The target is a bacterial MPN domain-containing protein. Its binding site is formed mainly by helices, whose alanine, leucine and isoleucine side chains make a nonpolar surface bordered by charged residues and loops.

Target sequence: MSQLSFSSFDSSLMVRDAQGRYLLATAEQILEAARQAIERKMQRGTAFTSPAAVKEYLRAKLAGFEHEVFAVLFMDTQHRLIEYAEMFRGTIDGASVYPRELVKEALRLNAAAVIVSHNHPSGNPEPSAADRALTSQIKQALGQVDVRVLDHVIVAGTDTTSFAERGLI

Starting sequence of the 80-residue minibinder: HDEEEREELQRLLAELIVRAIRILEEFEDEEPTEEVEERDEEVLIVLQRTVVILEMLLKGRADYREVREYIAIAAEVLAQ

All structures and effects on binding described here are computed predictions, not laboratory measurements.

Two binder helices cover the site. On the first, Ala14, Ile17, Val18 and Ile21 meet nonpolar target residues including Phe6, Ile30 and Ala37. On the second, Leu44, Leu47 and Gln48 gather around target Ile38, while Val51, Leu54 and Glu55 lie against target Leu31. Each step alters the reference, the best design so far, and its substitutions carry forward only if the variant becomes the new reference.

The first step makes D40E and R49K, and the predicted consequence is preserved binding. Both conserve charge. Binder Glu40 pairs with target Lys41 as the aspartate does, while binder Lys49 still touches target Glu56 but gives up the salt bridge. The bridge from binder Glu25 to target Arg40 also lapses, suggesting that neither lost pair is decisive. The starting design remains the reference.

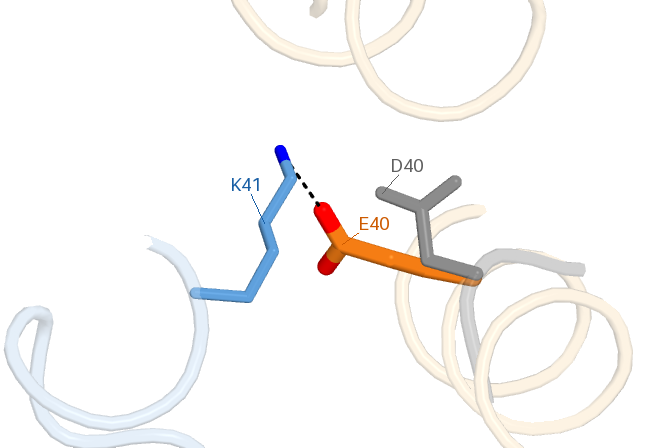
D40E beside target Lys41, with the old side chain in gray, the new one in orange and the target residue in blue. In every panel, a dashed line is a polar contact in that particular model; the description keeps to bonds found in a majority of the models.

Applied to the reference, K59R and A62V are predicted to favor binding. Binder Lys59 has no lasting partner, whereas arginine, with its broad guanidinium group, bridges to target Glu66 and hydrogen-bonds to the backbone of target Gly64. Binder position 62 stays out of steady contact. The arginine offers the more visible explanation, though its effect is not isolated. This variant becomes the reference.

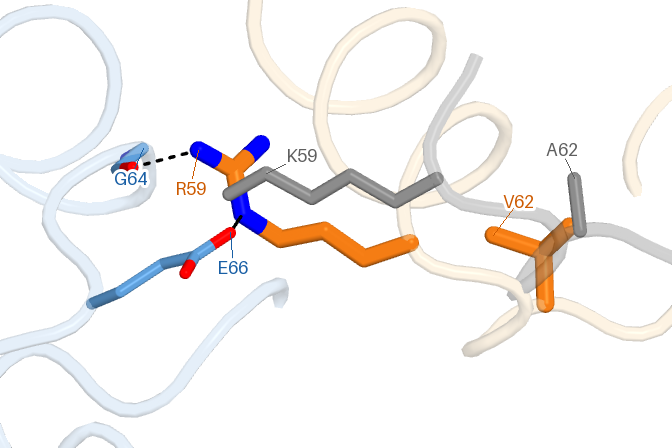
K59R and A62V, shown with target Gly64 and Glu66.

For L44F, V52R and L54P, the computed reading is a probable large loss in affinity, and the reference stands. No reliable bound arrangement emerges, so only the old contacts offer clues. Binder Val52 sits against target Arg59, Ala60 and Ala63, where an arginine could meet crowding and repulsion. Proline replaces the leucine contact with target Leu31 and, lacking an amide hydrogen, may disrupt the helix. The individual effects cannot be separated.

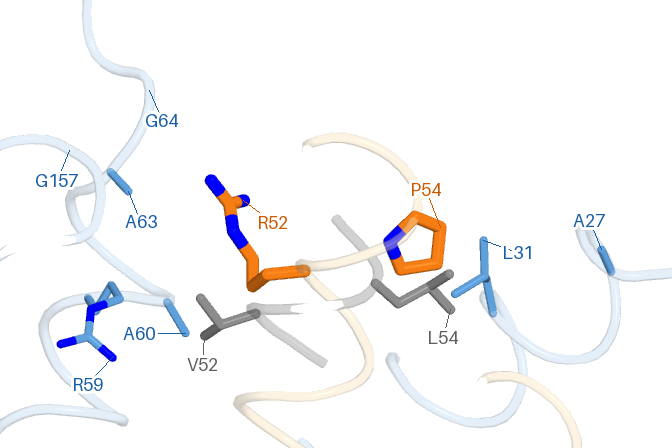
V52R and L54P, with target Leu31, Arg59, Ala60 and Ala63.

Together, Q48V and R49H likely disfavor complex formation, by a wide predicted margin. Binder Val48 retains the glutamine's target neighbors, Ile38, Glu56 and Ala60, but a short, branched side chain may fill the space poorly and suits a helix less well. Binder His49 replaces the salt bridge to target Glu56 with hydrogen bonds to that residue and target Arg59. Neither substitution is kept.

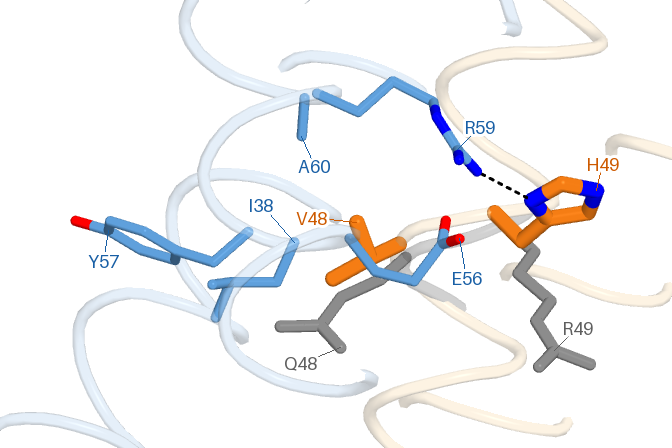
Q48V and R49H among target Ile38, Glu56, Tyr57, Arg59 and Ala60.

In brief, the prediction for D40Q and R59Y is likely worse binding. Binder Gln40 holds target Lys41 by a hydrogen bond instead of a salt bridge. Binder Tyr59 leaves target Gly64 and Glu66 to hydrogen-bond with target Glu28. The new bonds apparently fail to repay the loss of both charge pairs, and the reference is unchanged.

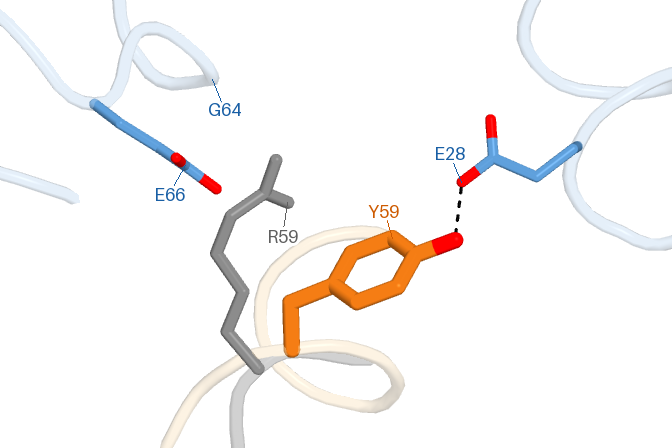
R59Y with target Glu28, Gly64 and Glu66.

The next step combines A14M, D29G and T50S, with weakened binding as the modelled consequence. Binder Met14 extends beyond the alanine's contact with target Ile30 to reach Leu13, Thr26 and Ala27, so its packing does not explain the decline. Binder positions 29 and 50 have no persistent target partner before or after, but glycine and serine there may destabilize the helices. The variant is set aside.

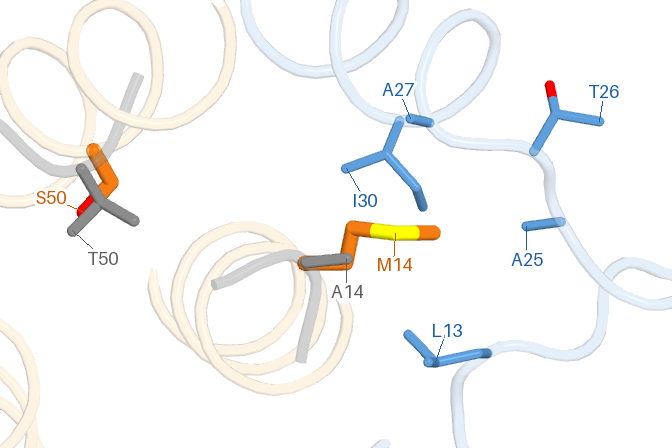
A14M and T50S, with target Leu13, Thr26, Ala27 and Ile30.

Introduced into the reference, Q48A, L54K and E55D are expected to disfavor binding strongly, and are not retained. The binder can no longer be placed with confidence. Alanine removes most of the side chain lying against target Ile38, lysine puts a charge where leucine covers target Leu31, and aspartate shortens another neighbor of that target leucine. Poorer packing at both places is a plausible cause.

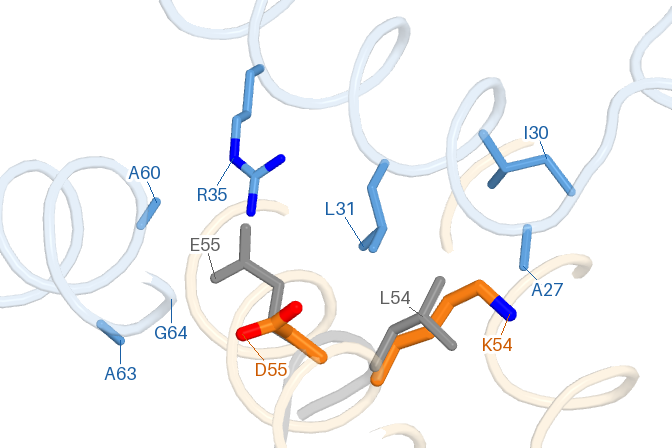
E55D and L54K, with target Leu31, Arg35 and Gly64.

The computed verdict on R22M and I45L is probably no real difference in affinity. Binder Met22 rests on target Phe6 where arginine meets Ser8. Binder Leu45 lies against target Ala53 and Glu56, whereas isoleucine only grazes the latter. These positions appear tolerant, but the added packing brings no clear benefit and the reference stays.

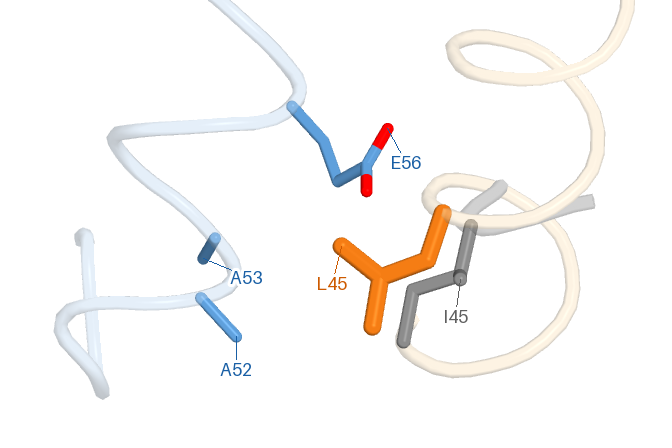
I45L beside target Ala52, Ala53 and Glu56.

As modelled, R22L, L44G and R61Y likely disfavor complex formation to a large degree. Binder Leu44 lies against target Ile38 and Lys41, but glycine scarcely reaches the lysine, probably leaving a cavity and a looser helix. Binder Leu22 only brushes target Ser8, and Tyr61 loses the arginine's hydrogen bond to the backbone of target Pro121. Any of these may contribute, and all are dropped.

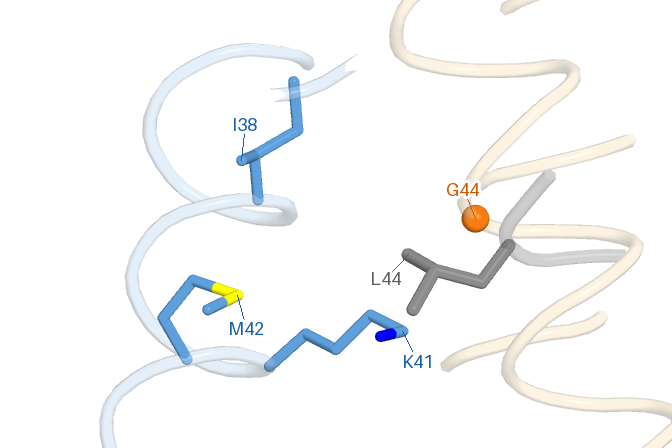
L44G opposite target Ile38, Lys41 and Met42.

For E28D and E42R, the short forecast is likely worse binding. Binder position 28 switches its salt bridge from target Arg40 to Arg44, while binder position 42 has no stable contact in either form. Binder Arg59 also loses its packing against target Glu66. These small shifts do not clearly explain the result, and the reference holds.

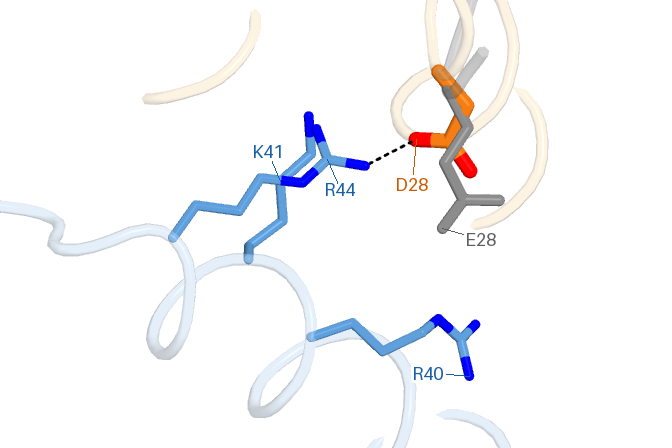
E28D near target Arg40, Lys41 and Arg44.

The step that joins L44F, Q48M and R59M has strengthened binding as its predicted consequence. Binder Phe44 keeps target Ile38 and Lys41 and adds Met42. Binder Met48 keeps target Ile38 and Glu56, exchanging Ala60 for Tyr57. Binder Met59 gives up the arginine's contacts, so fuller nonpolar packing around target Ile38 plausibly outweighs the lost polar bonds. No single substitution can take the credit, and all three enter the new reference.

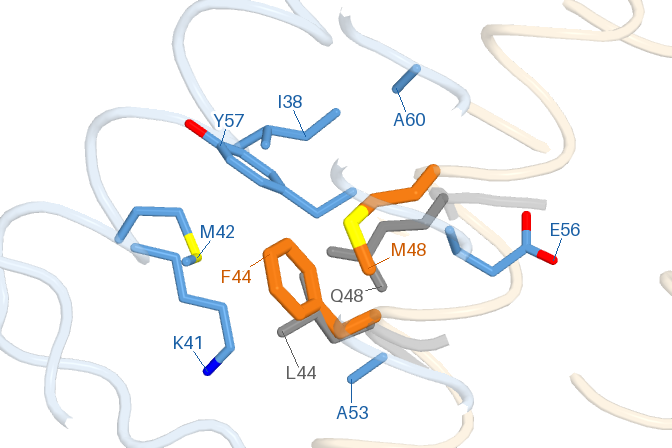
Q48M and L44F among target Ile38, Lys41, Met42, Glu56 and Tyr57.

Applied to this reference, I17K and E41Q are predicted to disfavor binding sharply, leaving no trustworthy model of the complex. Binder Ile17 rests on target Ile30, where lysine would probably bury an unpaired charge. Binder Glu41 hydrogen-bonds to target Thr49 and Ser50, and a neutral amide may hold them less firmly. Both substitutions are discarded.

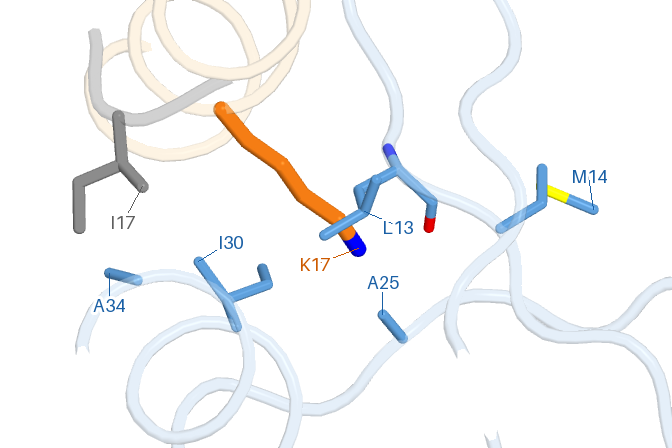
I17K laid onto the earlier design's pose, with target Leu13, Ile30 and Ala34.

For V52D and R61P, the reading is probably a large loss in predicted affinity. Binder Asp52 gains a salt bridge to target Arg59 but loses the valine's contact with target Ala60. Binder Pro61 forfeits the arginine's bridge to target Glu66 and constrains the loop. The new charge pair may not repay the cost of stripping water from a carboxylate beside nonpolar surface. The reference is retained.

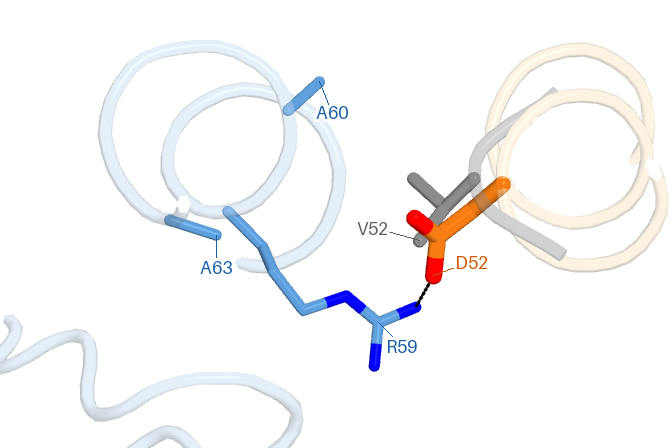
V52D facing target Arg59, Ala60 and Ala63.

In the model, I21T, F44Y and M56H likely disfavor complex formation. Threonine at binder position 21 loses the isoleucine's contact with target Ala37. Binder Tyr44 hydrogen-bonds to the backbone of target Ile38 and trades target Met42 for Phe48, while binder His56 keeps target Ala63 and adds Gly157. Each substitution raises polarity, which may cost more than the new contacts return. None is carried forward.

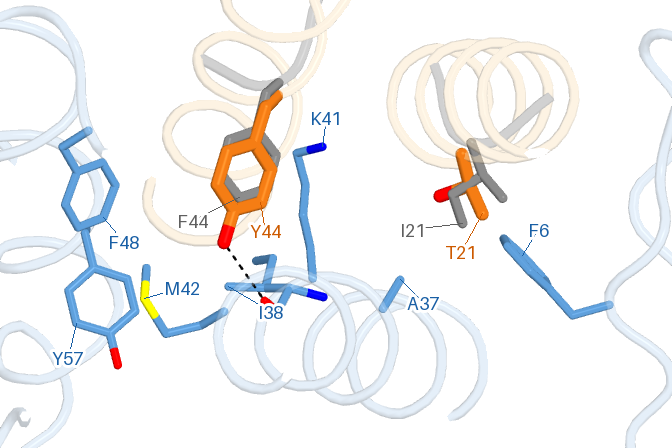
F44Y and I21T, with target Ala37, Ile38, Met42 and Phe48.

Put briefly, A14Y and E15N likely bring no change in computed binding. Binder Tyr14 keeps the alanine's contact with target Ile30 and adds packing and a backbone hydrogen bond at target Ala27. Binder position 15 only skims target Ser11 either way. There seems to be room for a ring but little reward, so the reference stays.

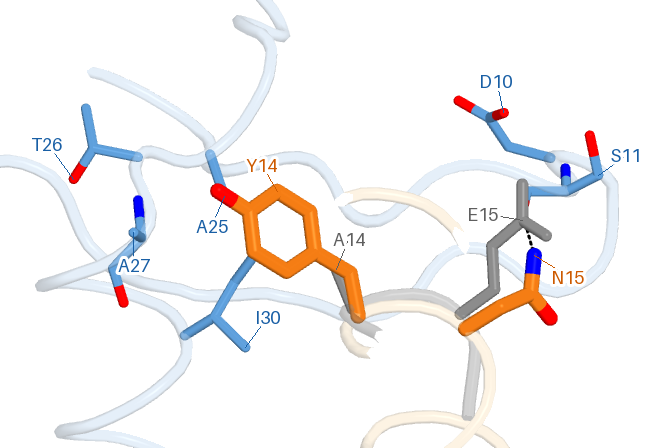
A14Y and E15N, with target Ser11, Ala27 and Ile30.

With H1S and E55I, the expected consequence is stronger binding. Binder Ile55 surrenders the glutamate's salt bridge to target Arg35 but remains against target Leu31, for which it is a better chemical match. Nearby, binder Val52 gains contacts with target Ala63 and Thr158. The binder's first residue has no steady partner before or after, making E55I the likelier cause, though it is not tested alone. Both are kept.

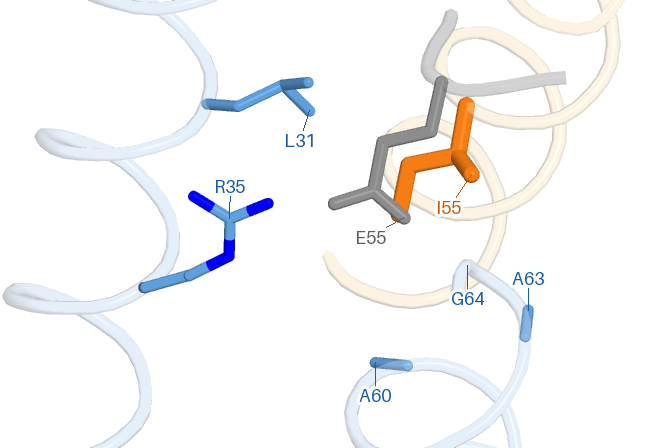
E55I beside target Leu31, Arg35 and Ala63.

This design is the best overall, with predicted binding far better than the start. It carries H1S, L44F, Q48M, E55I, K59M (by way of arginine) and A62V.

Final sequence: SDEEEREELQRLLAELIVRAIRILEEFEDEEPTEEVEERDEEVFIVLMRTVVILIMLLMGRVDYREVREYIAIAAEVLAQ

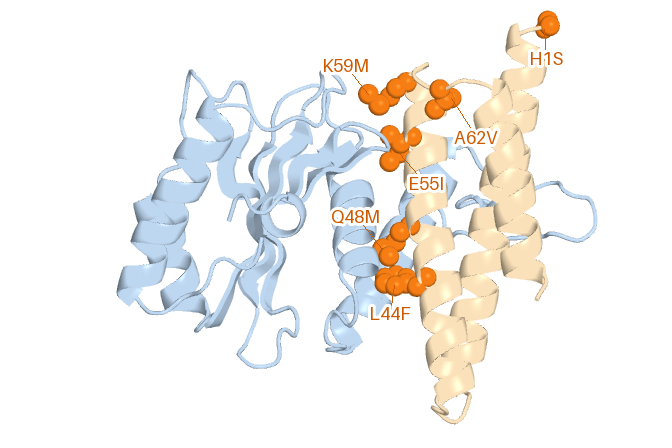
The final complex, with the target pale blue, the binder pale orange and side chains that differ from the start as orange spheres.

The predictions favor a binder that covers this target's nonpolar surface with two intact helices. Around target Ile38, the preferred combination is phenylalanine at binder position 44 and methionine at 48, beside Leu47. Target Leu31 is best covered by aliphatic side chains at binder positions 51, 54 and 55, and target Ala60 and Ala63 by a compact, uncharged residue at 52. Binder Ile17, Val18 and Ile21 continue this nonpolar face on the first helix.

At the rim, the favored design keeps acids at binder positions 28, 40 and 41 and arginines at 49 and 61, while positions 14, 15, 22 and 45 tolerate some variation. Because substitutions come in groups, the cautions are inferences: avoid charge at binder positions 17, 52 and 54, shorter side chains at 21, 44 and 48, and glycine or proline within the helices. Above all, the predictions favor keeping central packing over trading it for another hydrogen bond or salt bridge.